The target is the nickel-responsive transcriptional regulator NikR from Paracoccaceae, with this sequence: MIRTTITLDEELAAEIDAHVARSAVPNRSEAIRDLVRRGLAAGPAKPADTLCIGVISCAMEQTLPELSRRVRDARLARHDEIRFVTSVPLNHRETIDLIVLQASVSRIEDLAARLSLERGVRHATVGLIPIEEEVQTHAHDDEEPHSHSHLRVQQNF

Our starting binder is this nanobody, with both chains numbered sequentially: EVQLLESGGGLVQPGGSLRLSCAASGFTFSSFIMSWVRQAPGKGPEWVSGISSSDGYPFYADSVQGRFTISRDNSKNTLYLQMNSLRAEDTAVYYCARLRIYYMSGGNPLNGIYSRGQGTLVTVSS

In silico complex, binder last:
Amino acid sequence: MIRTTITLDEELAAEIDAHVARSAVPNRSEAIRDLVRRGLAAGPAKPADTLCIGVISCAMEQTLPELSRRVRDARLARHDEIRFVTSVPLNHRETIDLIVLQASVSRIEDLAARLSLERGVRHATVGLIPIEEEVQTHAHDDEEPHSHSHLRVQQNF
Amino acid sequence: EVQLLESGGGLVQPGGSLRLSCAASGFTFSSFIMSWVRQAPGKGPEWVSGISSSDGYPFYADSVQGRFTISRDNSKNTLYLQMNSLRAEDTAVYYCARLRIYYMSGGNPLNGIYSRGQGTLVTVSS
Repeated sequence: MIRTTITLDEELAAEIDAHVARSAVPNRSEAIRDLVRRGLAAGPAKPADTLCIGVISCAMEQTLPELSRRVRDARLARHDEIRFVTSVPLNHRETIDLIVLQASVSRIEDLAARLSLERGVRHATVGLIPIEEEVQTHAHDDEEPHSHSHLRVQQNF
Repeated sequence: EVQLLESGGGLVQPGGSLRLSCAASGFTFSSFIMSWVRQAPGKGPEWVSGISSSDGYPFYADSVQGRFTISRDNSKNTLYLQMNSLRAEDTAVYYCARLRIYYMSGGNPLNGIYSRGQGTLVTVSS
């Protein structure tokens, strides 16, 4: 076991202590280990080439016309990956935007980064559902065989 | 093992230019969003610039917009930062880093930095 000393600011320490109080974790040291393990598990475990359905959601400031143009251009550049786009108005200035696309992990993460780093976009999140294109061949008694392509959700990436 | 090796730092006069390079190994470079982070003496880290993995889309902090240009060459596993019109406040150690969007809570790119090199020193002084 390797011992390490870290310094926490008061706000972060309070957040960790609140986590201890809410959970079955017995102390601050175990809470830190648990949270670090969760962070590491969320790291680069997803192969960049894996085909996914990506779901990107964010809050978007609609009174910024250059932001709206850049986001639109980013979507148009990916017309062959985008499957669904919607905006849900919250008030006169803000929408919740949802973008559903079919692409590799790296492509989905790139679009999410473009949105997340925009001034006027907040709370961007990315969901990834691994899929595989499955080719099925069907034949009926009097018909020539032909192939269909289907998408199937995968258990693992 | 992930390795990021920055180079190209040095002493330059105000208004001058430098080009930083970062040689990457130990991971699939083309699959990662890459960033430059700097830390001035006695100050906390500051995110400078980032570039997306597959389409090469650049991002810049307001403090460097229009003066710095980030680029990458995925065939050479190399990240670049062209720094023009340098100012005294650009003096810092510059780090090459990987960025993970899942950690960017609050939209702060620094929260998404999860590995970085040893850095290269840039000094802008008369």

Every structure and effect here is computed rather than measured, and comes from comparing predicted interfaces.

Let's begin in the binder's CDR1, with serine 31 to leucine. Given this mutation, the model expects improved binding. The starting nanobody has no reliable placement on NikR, whereas the mutant settles with Leu31 against the target's Ala48 and Ser106. A larger, nonpolar side chain probably offers a packing surface that serine lacks. This mutant becomes our baseline, the design we build on.

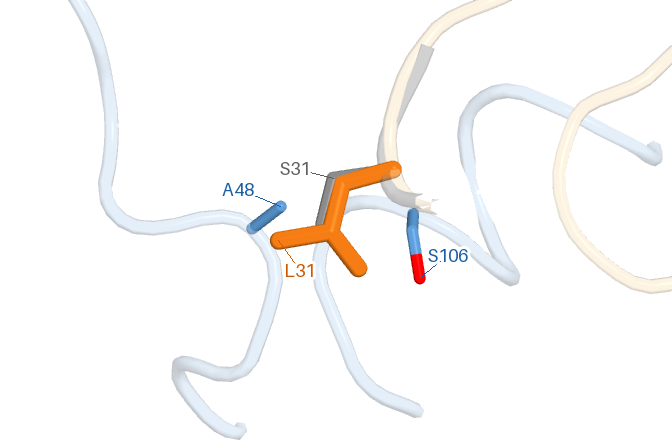
Serine 31 to leucine, with the old side chain in gray, the new one in orange, and target residues Ala48 and Ser106 in blue. In every panel, a dashed line is a polar contact in that particular model; only those that persist from model to model count as bonds in the text.

Now we move to CDR2 and change aspartate 55 to leucine. The resulting complex is predicted to be far looser than the baseline's. Asp55 forms a salt bridge with the target's Arg78, despite sitting near the target's similarly charged Asp110. Leucine removes both the repulsion and the attraction, and the binder no longer docks convincingly, so the attraction seems to matter more.

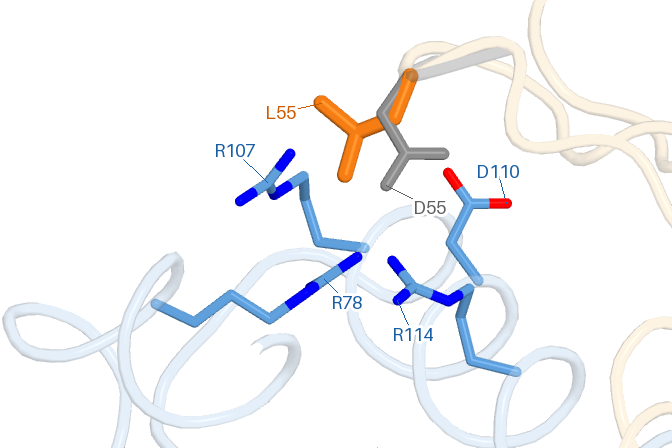
Aspartate 55 to leucine, laid onto the earlier pose, near target Arg78, Arg107, Asp110 and Arg114.

In the same loop, take serine 53 to tyrosine. The computed verdict is sharply reduced binding. Ser53 hydrogen-bonds to the target's Asp110 through both side chain and backbone, while the mutant has no dependable pose. Tyrosine also has a hydroxyl, but its ring presumably holds that group too far out. We keep serine.

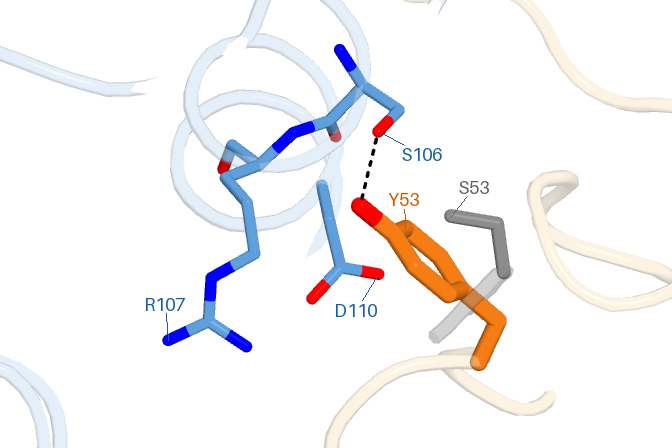
Serine 53 to tyrosine, beside target Ser106, Arg107 and Asp110.

What about aspartate 55 to tryptophan? Relative to the baseline, this mutation greatly lowers predicted affinity. The indole ring cannot replace the salt bridge to the target's Arg78, and no clear binding arrangement emerges. Extra surface is apparently no substitute for the charge.

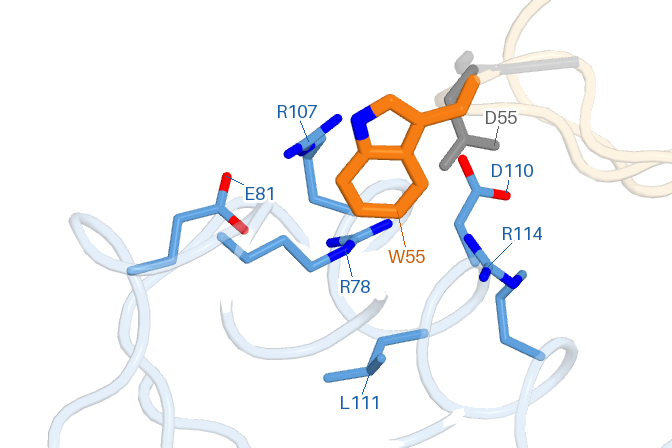
Aspartate 55 to tryptophan, laid onto the earlier pose, among target residues including Arg78, Asp110 and Arg114.

Next comes serine 53 to arginine. Its modelled affinity comes out far behind the baseline's. You might imagine arginine pairing with the target's Asp110, serine's hydrogen-bond partner, yet the binder's position becomes uncertain. Together with the tyrosine mutant, this suggests that the site needs a short side chain bonding at close range.

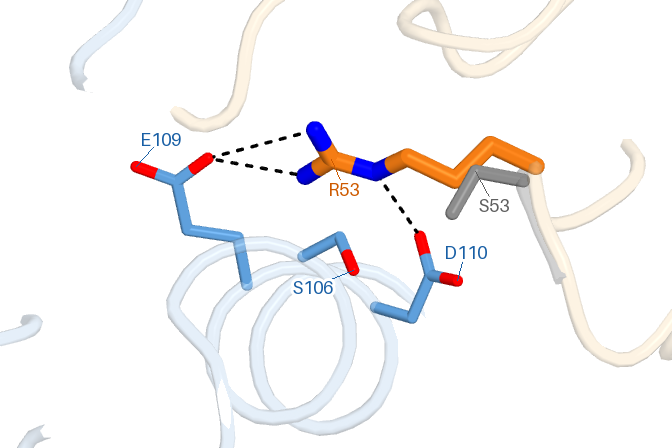
Serine 53 to arginine, with target Ser106, Glu109 and Asp110.

We can also reverse a charge, with aspartate 55 to lysine. Here the model expects greatly diminished binding. Lysine could in principle attract the target's Asp110, but it gives up the salt bridge and brings a positive charge toward the target's Arg78. That may be why this mutant finds no settled pose.

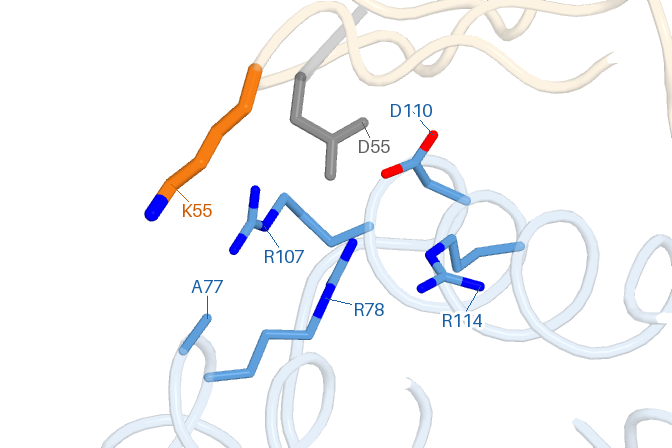
Aspartate 55 to lysine, near target Ala77, Arg78, Arg107, Asp110 and Arg114.

Staying in CDR2, consider serine 52 to arginine. This complex is expected to be much looser than the baseline's. Ser52 rests against the target's Asp110, and with arginine there the nanobody cannot be placed reliably. The charges look complementary, but such a long side chain probably has too little room.

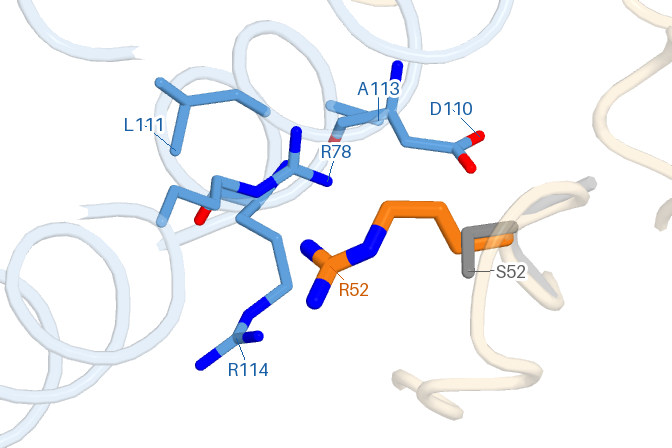
Serine 52 to arginine, laid onto the earlier pose, with target Arg78, Asp110, Leu111, Ala113 and Arg114.

At the same position, take serine 52 to threonine. The predicted verdict is greatly improved binding. Thr52 lies against the target's Asp110 just as serine does, and the gains appear elsewhere. The binder's Leu31 adds a backbone hydrogen bond to target Ser106, its Ser53 also bonds to that serine, and its Phe59 reaches target Glu118. Threonine's extra methyl group may steady the loop and help seat its neighbours. Our baseline now carries Leu31 and Thr52.

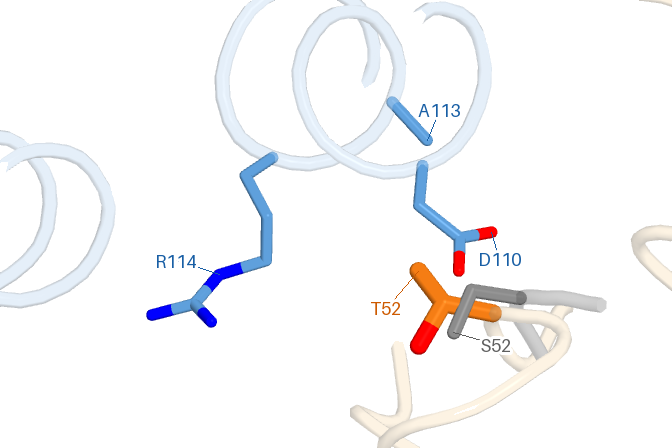
Serine 52 to threonine, beside target Asp110, Ala113 and Arg114.

Further along CDR2 we have phenylalanine 59 to asparagine. Against the new baseline, it lowers predicted affinity steeply. Phe59 covers the target's Ala113, Arg114, Leu117 and Glu118, whereas the small, polar asparagine touches only Leu117. The binder's Leu31 also loses its hold on target Ser106, and its Phe32 leaves target Ala48. New packing, from binder Ile33 onto target Ala113 and binder Met104 onto target Ser116, evidently does not compensate.

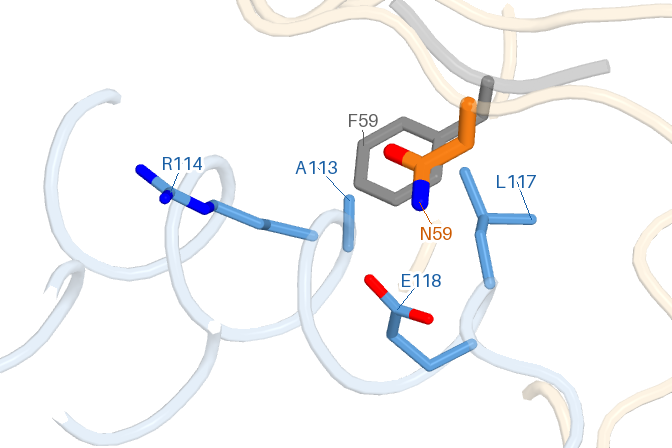
Phenylalanine 59 to asparagine, with target Ala113, Arg114, Leu117 and Glu118.

Now consider aspartate 55 to tyrosine. In computed affinity, this mutant trails the baseline by a wide margin. In the current baseline, Asp55 forms salt bridges with both Arg78 and Arg114 of the target. Neutral tyrosine can form neither, and the docking becomes unreliable. Aliphatic, aromatic and basic replacements all fare alike, which points to the negative charge as the important feature.

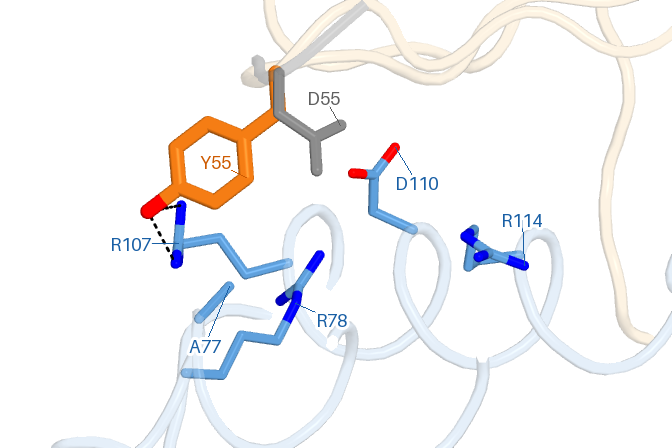
Aspartate 55 to tyrosine, near target Ala77, Arg78, Arg107, Asp110 and Arg114.

Let's turn to CDR3 and isoleucine 101 to arginine. Given this change, the model expects much weaker binding. Ile101 nestles against Glu109, Ala112 and Ala113 on a target helix and makes a backbone hydrogen bond to Glu109. With arginine, no trustworthy pose remains. The two alanines offer a small nonpolar patch that probably suits a long, charged side chain poorly, even with a glutamate nearby.

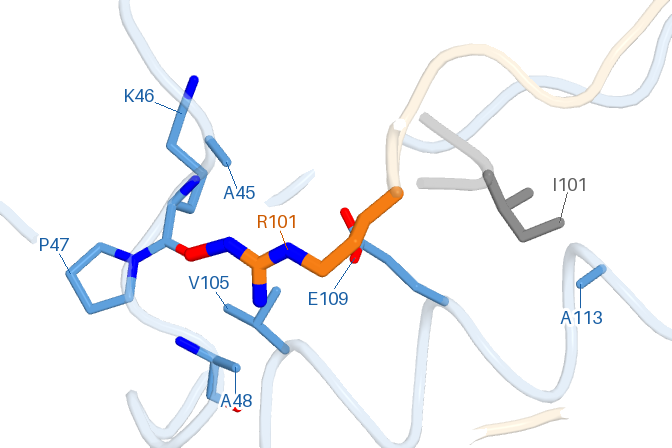
Isoleucine 101 to arginine, among target residues including Lys46, Val105, Glu109 and Ala113.

And isoleucine 101 to leucine? The predicted complex is far looser than with the baseline. Leucine still touches the target's Ala112 and Ala113, but loses both the packing and the backbone hydrogen bond at Glu109. Other hydrogen bonds go too, from binder Leu31 and Ser53 to target Ser106, and from binder Tyr102 to the backbone of target Lys46. These side chains are isomers, so isoleucine's branching near the backbone seems to matter.

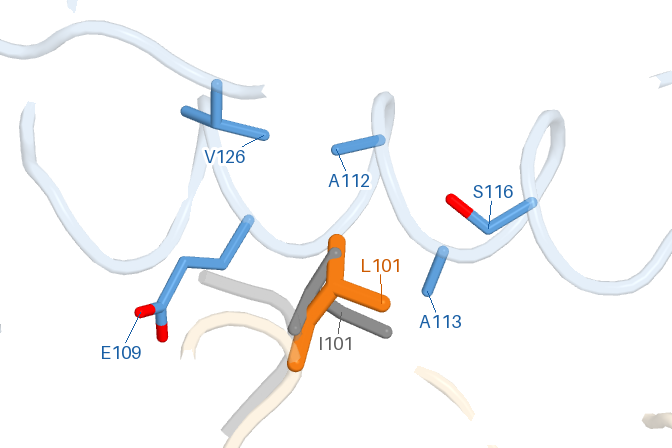
Isoleucine 101 to leucine, with target Glu109, Ala112, Ala113, Ser116 and Val126.

Back in CDR2, we change phenylalanine 59 to tryptophan. The model's verdict is strongly reduced binding. Trp59 keeps the target's Ala113 and Leu117 but loses Arg114 and Glu118. The binder's Leu31 and Ser53 stop hydrogen-bonding to target Ser106, and its Phe32 comes away from target Ala48. With asparagine also unfavorable, this position appears to need phenylalanine's particular size and shape.

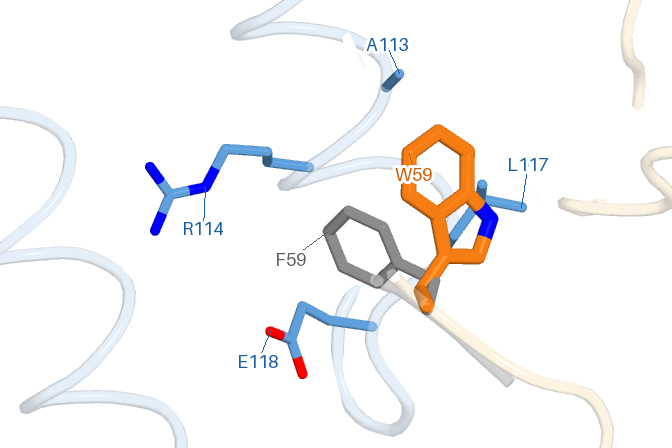
Phenylalanine 59 to tryptophan, beside target Ala113, Arg114, Leu117 and Glu118.

Close by is tyrosine 57 to tryptophan. This mutation lowers predicted affinity from the baseline, though less drastically than those at position 59. Either ring leans on the target's Arg114. Elsewhere, however, binder Phe59 loses target Glu118, and the hydrogen bonds from binder Ile101 to target Glu109 and from binder Tyr102 to target Lys46 disappear. Perhaps the larger ring shifts how the nanobody sits.

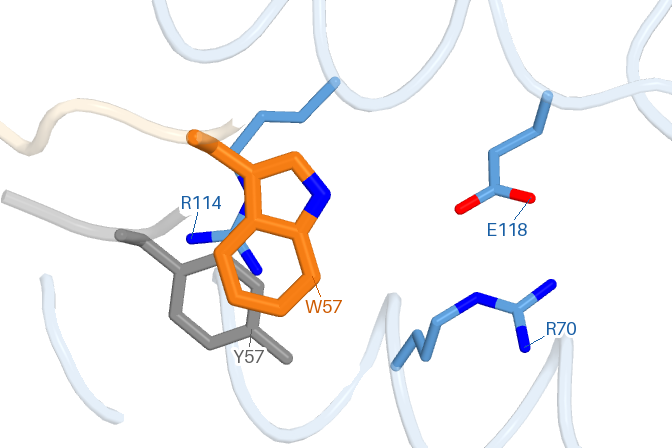
Tyrosine 57 to tryptophan, with target Arg70, Arg114 and Glu118.

In the binder's CDR3, take tyrosine 114 to aspartate. Its predicted affinity comes out ahead of the baseline's. Neither side chain makes a lasting contact with NikR, and the only contact change is that binder Arg100 stops packing against target Glu109. The contacts do not explain this gain. Asp114 joins Leu31 and Thr52 in the baseline.

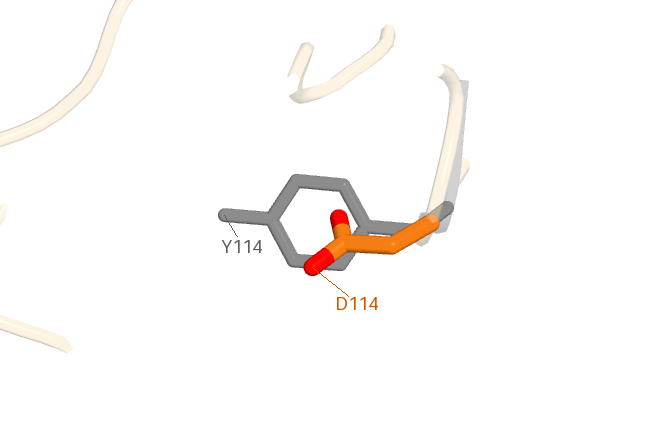
Tyrosine 114 to aspartate, with no target residue close enough to be drawn.

Over in CDR1, we have isoleucine 33 to arginine. With this mutation, the model expects severely diminished binding. Ile33 sits against the target's Glu109, and the mutant has no well-defined pose. That glutamate already has a salt bridge with the binder's Arg100, so another arginine may only add crowding and surplus charge. Isoleucine stays.

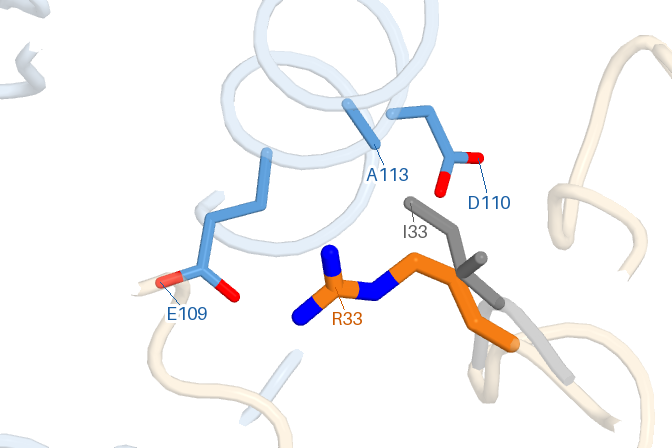
Isoleucine 33 to arginine, near target Glu109, Asp110 and Ala113.

The best design of the series therefore combines serine 31 to leucine, serine 52 to threonine and tyrosine 114 to aspartate. It has a confidently modelled interface and is predicted to bind far better than the starting nanobody.

Here is its sequence: EVQLLESGGGLVQPGGSLRLSCAASGFTFSLFIMSWVRQAPGKGPEWVSGITSSDGYPFYADSVQGRFTISRDNSKNTLYLQMNSLRAEDTAVYYCARLRIYYMSGGNPLNGIDSRGQGTLVTVSS

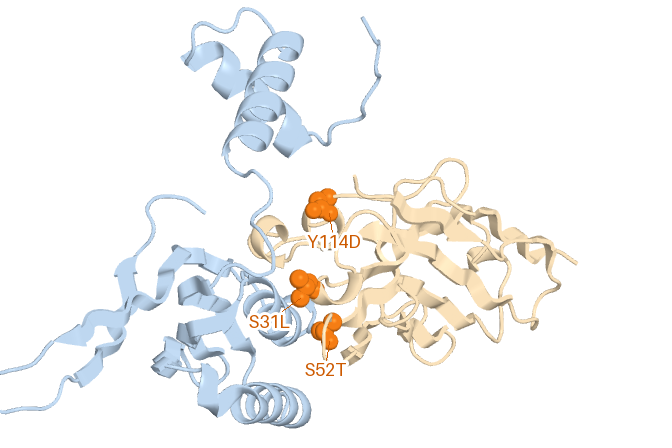
The whole final complex, with the target in pale blue, the binder in pale orange, and side chains that differ from the start as orange spheres.

So what does NikR want from a binder? The predictions favor a close fit along the target helix from Ser106 to Leu117. Around target Asp110, that means small hydroxyl-bearing residues, the binder's Thr52, Ser53 and Ser54, followed by a negative Asp55 to pair with target Arg78 and Arg114. They also favor well-matched packing residues on the binder: Leu31 against target Ala48 and Ser106, Ile33 against Glu109, Tyr57 against Arg114, Phe59 across Ala113, Arg114 and Leu117, and Ile101 over Ala112 and Ala113.

The binder's Arg100, Tyr102 and Tyr103 add hydrogen bonds to the target's backbone in the loop from Gly43 to Lys46, although these positions, like Ser54, go untested here. Away from the interface, aspartate is preferred to tyrosine at binder position 114.

As for what to avoid, the predictions argue against removing the charge at binder position 55, putting bulky residues at 52 or 53, or placing arginine at 33, 52, 53 or 101 just because a target acid is near. Even conservative swaps, such as leucine at 101 or tryptophan at 57 or 59, cost predicted affinity, so shape appears to count here as much as chemical class.